# Minibinder mutations against a Cyanophyceae DUF4325 protein

The starting design is a 94-residue minibinder that sets two helices and a three-stranded sheet against a DUF4325 domain-containing protein from Cyanophyceae. All structures and binding effects here are computed and would need confirming by experiment.

Target: MATYIKVYDLCGANCIAAKHATQLYEQIYPILKSGKEVELDFAGTYRFLSIFFNIAIGQLFRDIPAEAIARSLKFTNLDELGQRVNAQVIESAKLYYADENYRKAVDSVMSEQFSYA

Starting design: NLIRRLLRLIRRFIRLFIENLDDDSPDFDDELYDLEREILDVAREIARERFGDSPDYSITIAYRKDGGNIYFAVVITGDDGEVLAVSASYRSEN

Folding the sequences together gives this model.
């Protein structure tokens, strides 16, 4: 049986706030980790940050196989902009966790970061 | 300089993002949205200077939390696999 989540009820029209992204991740991670299906319904949403999808969706790829996520996690009623943002986040997450050379390249640049003070 | 401008924008984004981690108010949604769009615009200019006008570049924002550090990177990947990234981090004080 698939779990259905109406994203608008969590975030409103804007998929932006870190708190909402974290809440979404925390709801879906255990379900997907156990191998069960989730449908995310984006009806009524229309502004999307990539960081929202990084937190809510991208983190799933850390320890759930990409094939399992592709089979079990469905996105419905996501408009064209949201689809592009989500797809970019997913592809970056897949590369980061599966491709050691890509991961090392990203981590090397991140290790040269400037500390916030 | 485009890199310096991108770094200032990333730092502003991180500060605003972190200060609102526990806040579910929409008061900062417009500012965060505008900042990310501006970050991506500057990243596109950097990509154009480095890789030309090819549509095959990808630009994404990478986020990672590691212990007390939060990392943001703007990652530009060319069609030949070359990766350019500009990053900043936030560390919990004390």
């Amino acid at each position: 049986m698939a779990t259905y989540i109406k994203v608008y009820d969590l975030c409103g029209a804007n998929c932006i706030a870190a708190k909402h992204a974290t809440q979404l991740y925390e709801q879906i991670y255990p379900i997907l980790k156990s191998g069960k299906e989730v449908e995310l319904d984006f009806a009524g949403t229309y502004r999307f940050l990539s960081i929202f999808f990084n937190i809510a969706i991208g983190q799933l790829f850390r320890d759930i196989p990409a094939e399992a996520i592709a089979r079990s996690l469905k996105f419905t009623n996501l408009d064209e902009l949201g689809q592009r943002v989500n797809a970019q986040v997913i592809e970056s997450a897949k590369l980061y966790y599966a491709d050691e050379n890509y991961r090392k390249a990203v981590d090397s640049v991140m290790s040269e970061q400037f500390s916030y003070a | 300089n485009l890199i310096r401008r991108l770094l200032r924008l990333i730092r502003r984004f991180i500060r605003l993002f972190i200060e609102n981690l526990d806040d579910d108010s929409p008061d900062f949604d417009d500012e965060l949205y505008d900042l990310e769009r501006e970050i991506l615009d500057v990243a596109r200019e950097i990509a154009r200077e480095r890789f030309g006008d090819s549509p095959d570049y990808s630009i994404t924002i990478a986020y990672r939390k590691d212990g007390g550090n939060i990392y943001f990177a703007v990652v530009i990947t060319g069609d030949d696999g070359e990766v350019l990234a500009v990053s900043a981090s936030y560390r919990s004080e004390n």

Binder Phe13 and Phe17 cover target Ile51, while the second helix lies along target Ile16, Arg47, Leu49 and Ser50. The sheet rests on the target helix carrying Val106, Val109 and Met110. Each mutant is compared with the reference, the best design so far.

## Asp22Glu, Val75Leu

This mutant looks like a wash for predicted binding. Glu22 loses a backbone hydrogen bond to target Lys19, and Leu75 meets target Val106 as valine did. Neither longer side chain finds a new partner.

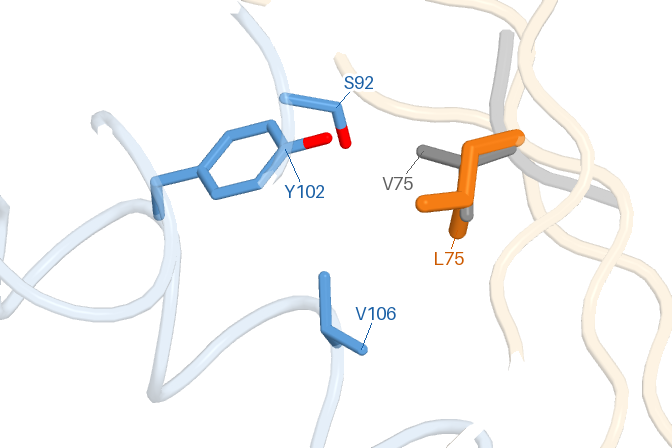
Val75Leu near target Tyr102 and Val106, with the old side chain gray, the new one orange and target residues blue. Here and below, any dashes link polar atoms that lie close in one sampled model; only those that persist from model to model count as bonds in the text.

## Leu32Met, Glu36Gly, Phe72Trp

These mutations are predicted to disfavor complex formation. Glu36 hydrogen-bonds to the side chain and backbone of target Ser50, which glycine cannot replicate, plausibly explaining the loss. Met32 also loosens contact with target Ile16, while Trp72 stays on target Ile51.

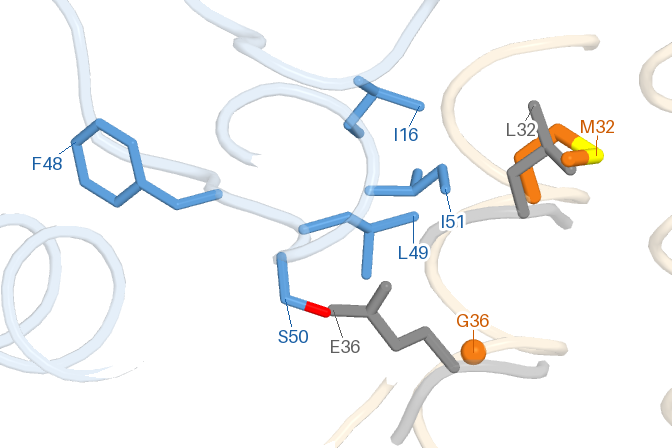
Glu36Gly and Leu32Met near target Ile16, Leu49 and Ser50.

## Leu7Ile, Arg15Tyr, Tyr71Phe

Modelled against the target, this mutant shows essentially no change in affinity. Phe71 sits more closely on target Met110, but Ile7 leaves target Phe114. Position 15 stays outside the interface.

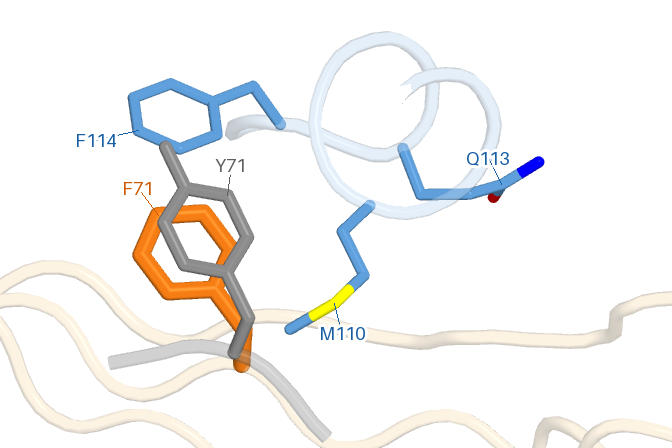
Tyr71Phe near target Met110, Gln113 and Phe114.

## Asp23His, Ala62Val

This mutant is predicted to bind about as well as the reference. Both positions only graze the target, before and after. Binder Asp24 loses its salt bridge to target Lys19 without an evident net cost.

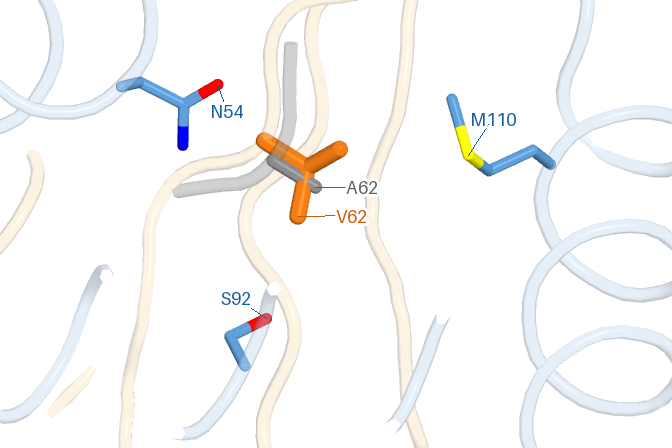
Ala62Val near target Asn54, Ser92 and Met110.

## Tyr71Lys, Phe72Tyr

Predicted binding rises, and this mutant becomes the reference. Lys71 lies against target Met110, which tyrosine only brushed, and Tyr72 keeps the aromatic contact with target Ile51. Phe71 also reached that methionine in a mutant that gained nothing, so this contact alone may not explain the result.

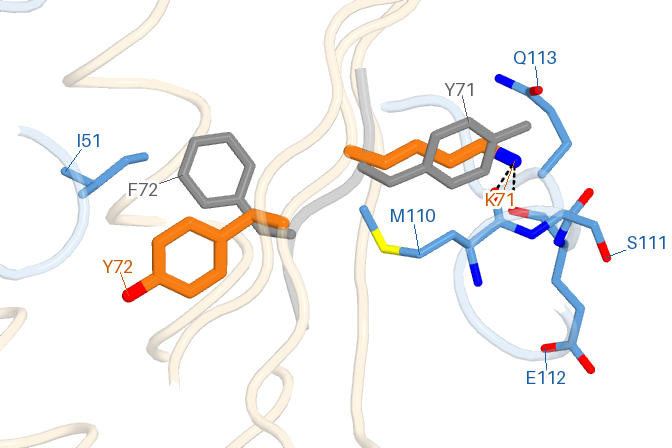
Tyr71Lys and Phe72Tyr near target Ile51, Met110 and Glu112.

## Pro26Asp, Tyr33Asn, Ser58Asn

These look like a predicted improvement and are carried forward. Asn33 gives up tyrosine's contact with target Ile16 but hydrogen-bonds to the backbone of target Phe48. Asn58 reaches target Ser92 and Tyr102 with hydrogen bonds that serine lacked, and Asp26 skims target Asn14. The amides seem suited to these polar partners, though the binder also shifts and credit cannot be divided.

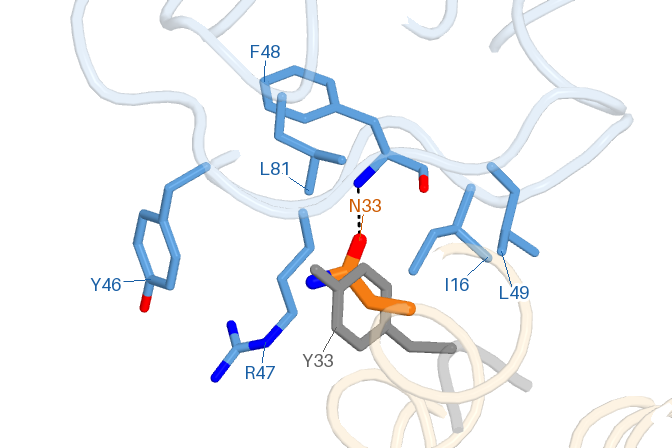
Tyr33Asn near target Ile16, Arg47 and Phe48.

## Leu7Ile, Asp26Tyr

This pair is predicted to strongly disfavor complex formation. Position 7 is now off the target, while Tyr26 trades a light touch on target Asn14 for contact with target His20. Leu7Ile was tolerated earlier, so suspicion falls on the bulky ring in the loop.

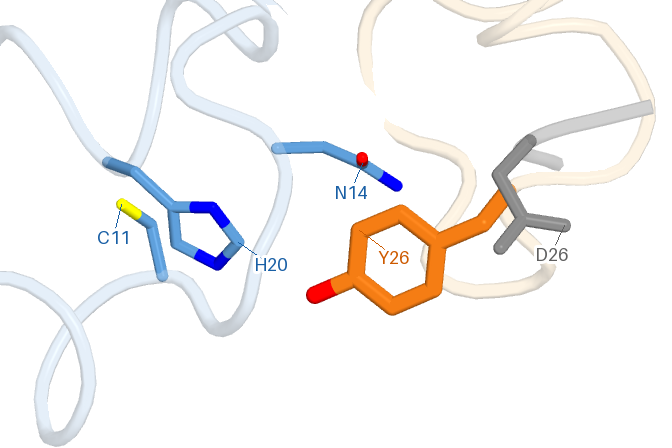
Asp26Tyr near target Asn14 and His20.

## Tyr63Phe, Val83Ser, Ala88Ile

The computed result is a large loss in affinity. Phe63 keeps target Ile51 and adds target Asn54 and Ile55, while Ser83 and Ile88 make only glancing contacts. The binder shifts, however, and Asn33 loses its bond to target Phe48, which may outweigh the added packing.

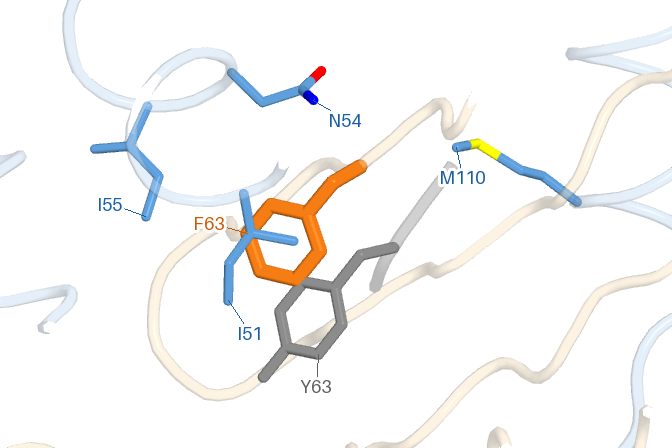
Tyr63Phe near target Ile51, Asn54 and Ile55.

## Asp29Ser, Arg91Glu

This mutant is predicted to bind far worse than the reference. Ser29 preserves aspartate's contacts with target Asn14 and Ile16, and position 91 remains off the target, so local contacts explain little. Elsewhere, binder Asn33 and Asn58 lose hydrogen bonds to target Phe48 and Ser92, respectively.

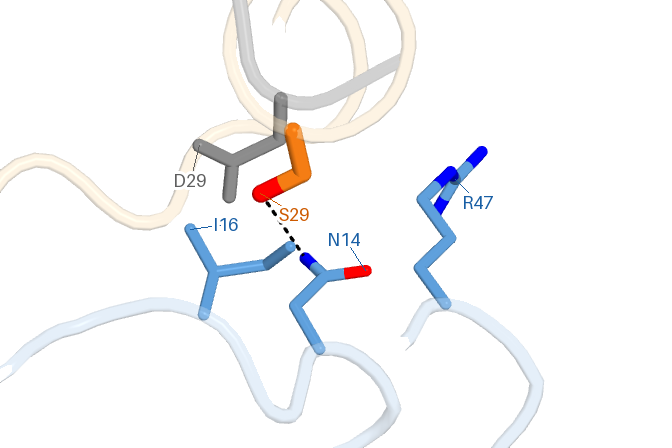
Asp29Ser near target Asn14, Ile16 and Arg47.

## Phe13Met, Asp24Tyr, Arg37Asp

Predicted binding drops sharply. Met13 gives up most of phenylalanine's contact with target Leu49 and Ile51. Tyr24 exchanges the salt bridge to target Lys19 for packing on target Ile16 and Ala17. Asp37 turns a like-charge approach to target Arg84 into a salt bridge, apparently too little to compensate.

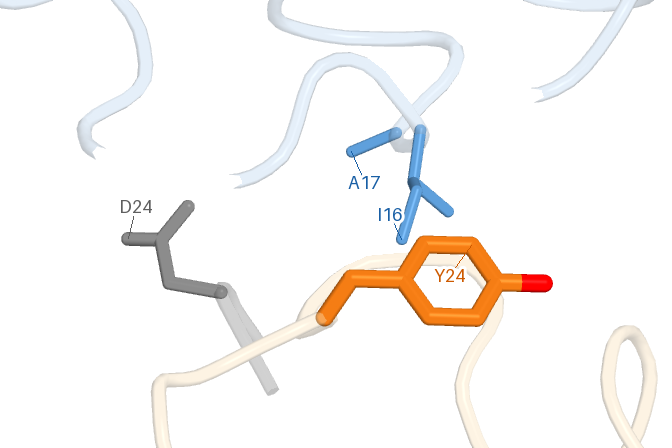
Asp24Tyr near target Ile16 and Ala17, with the old binder laid onto the new pose.

## Asp26His, Leu32Trp, Ala85Tyr

This mutant looks like a large step backward in predicted binding. His26 leaves the target, while Trp32 and Tyr85 merely retain their predecessors' partners, target Leu49 and Val109. Binder Asp29 loses target Asn14 and Ile16, suggesting that added bulk disturbs this edge.

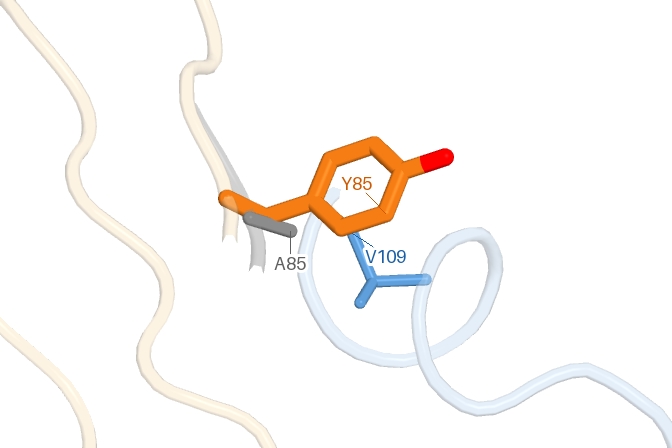
Ala85Tyr beside target Val109.

## Arg37Gln, Leu40Tyr

This pair is predicted to favor complex formation and becomes the reference. Gln37 removes a positive charge near target Arg84 and settles against target Leu81. Tyr40 reaches target Val85 and Gln88, where leucine made no lasting contact. Relieved repulsion and broader packing could both contribute.

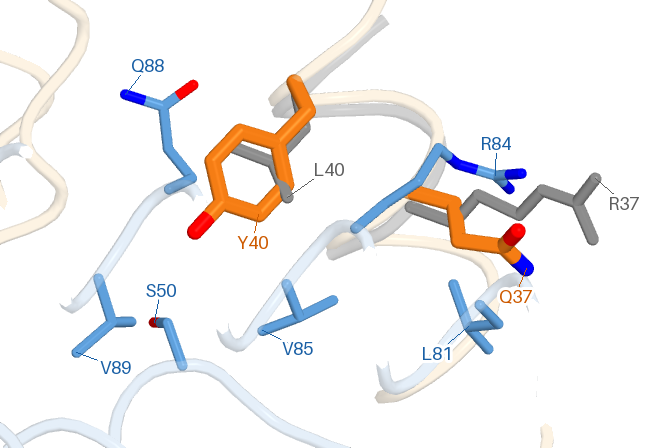
Leu40Tyr and Arg37Gln near target Leu81, Arg84, Val85 and Gln88.

## Leu7Ala, Asp30Lys

Computed affinity is essentially unchanged. Position 7 stays away from the target. Lys30 still lies against target Arg47 but forfeits aspartate's salt bridge. Binder Asp26 takes over that bridge, perhaps cushioning the charge reversal.

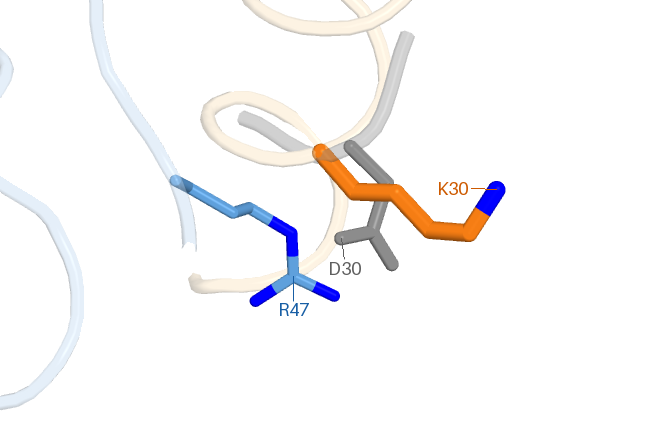
Asp30Lys beside target Arg47.

## Glu19Lys, Asp30Lys, Thr60Asn

This mutant is predicted to bind better and replaces the reference. Binder position 19 stays off the target, and Lys30 again loses the bridge to target Arg47. Asn60 keeps threonine's hydrogen bond to target Tyr102 but drops the one to target Ser92. The contacts do not explain the gain, though Asp30Lys's earlier neutral showing points toward the other two mutations.

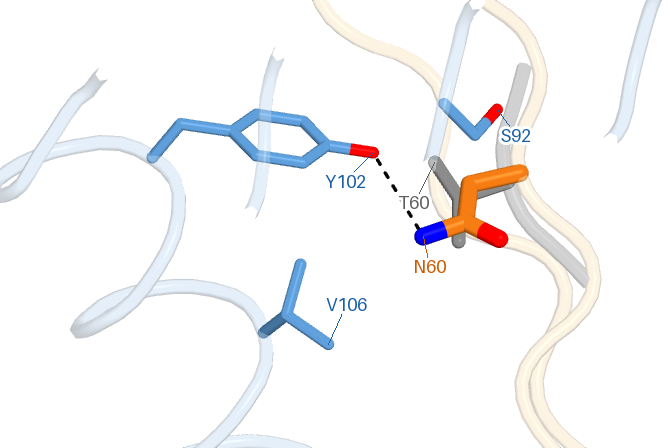
Thr60Asn near target Ser92 and Tyr102.

## Thr77Ile, Arg91Pro

Predicted binding stays about level. Ile77 rests on target Tyr102 as threonine did, suggesting that extra hydrophobicity adds little here. Pro91, like arginine, stays clear of the target.

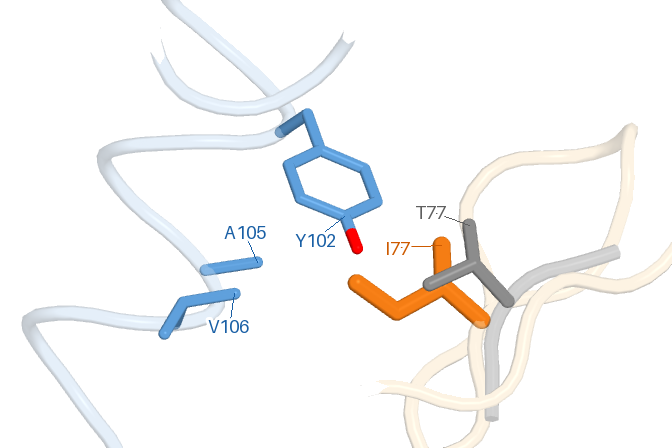
Thr77Ile near target Tyr102, Ala105 and Val106.

## Phe17Thr, Lys30Arg, Glu36Asp

In the prediction, this mutant is a step backward. Thr17 loses phenylalanine's contacts with target Leu49 and Ile51, and Arg30 brings like charge close to target Arg47. Asp36 keeps glutamate's hydrogen bonds to target Ser50, so the other two mutations seem likelier causes.

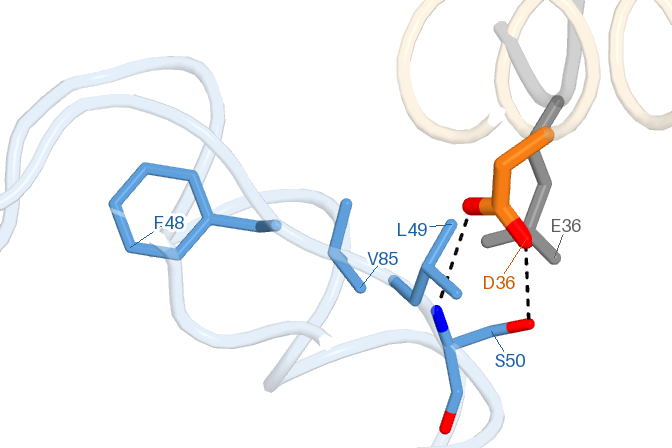
Glu36Asp near target Leu49 and Ser50.

## Phe17Ile, Asn60Val, Ser89Ile

These mutations are predicted to strongly disfavor complex formation. Ile17, though hydrophobic, also fails to reach target Leu49 and Ile51. Val60 stays against target Ser92, but its side chain cannot hydrogen-bond to target Tyr102. Ile89's new contact with target Gln113 apparently cannot offset these losses.

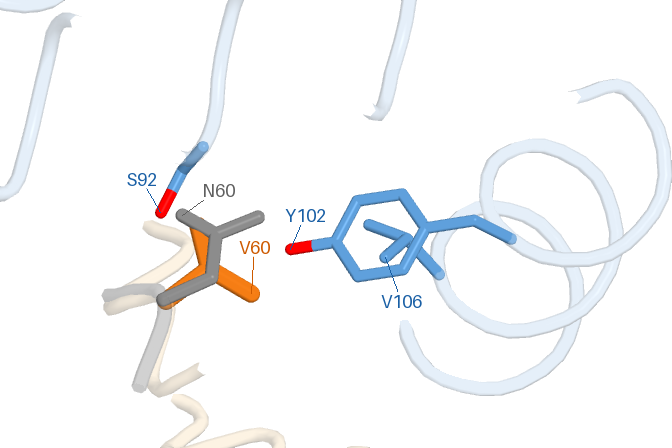
Asn60Val near target Ser92 and Tyr102.

## The final design

The best design carries Glu19Lys, Pro26Asp, Asp30Lys, Tyr33Asn, Arg37Gln, Leu40Tyr, Ser58Asn, Thr60Asn, Tyr71Lys and Phe72Tyr. It is predicted to bind far better than the starting design, with a confidently modelled interface.

Final design: NLIRRLLRLIRRFIRLFIKNLDDDSDDFDKELNDLEQEIYDVAREIARERFGDSPDYNINIAYRKDGGNIKYAVVITGDDGEVLAVSASYRSEN

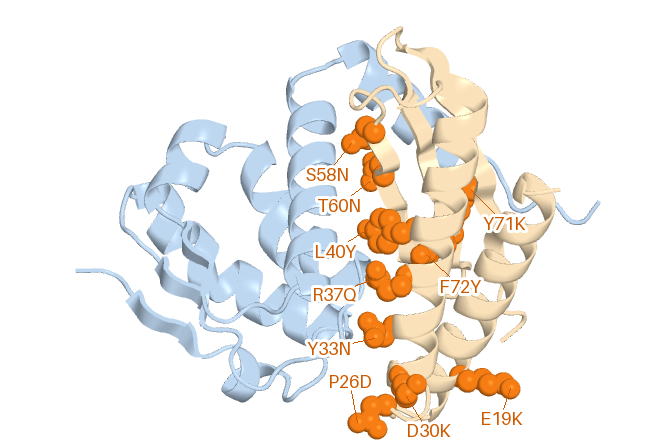
The whole final complex, with the target pale blue, the binder pale orange and side chains that differ from the start as orange spheres.

## What this target wants

Because mutations came in groups, single-position preferences are inferences. The predictions favor phenylalanines at binder positions 13 and 17 over target Leu49 and Ile51, with an acid at 36 bonding to target Ser50. They also favor a neutral residue at 37 near target Arg84 and an aromatic at 40 against target Val85 and Gln88.

Small amides suit the polar sites: binder Asn33 at the backbone of target Phe48, and Asn58 and Asn60 around target Ser92 and Tyr102. Binder Ile59 and Ile61 add backbone hydrogen bonds. Binder Lys71 lies along target Met110 and, in the final model, bonds to the backbone of target Val109 and Glu112.

The predictions argue against shrinking binder Phe13 or Phe17, removing the side chain at 36, placing aromatics at 24 or 26, or enlarging Leu32. Extra hydrophobicity at binder positions 75 and 77 shows no predicted benefit.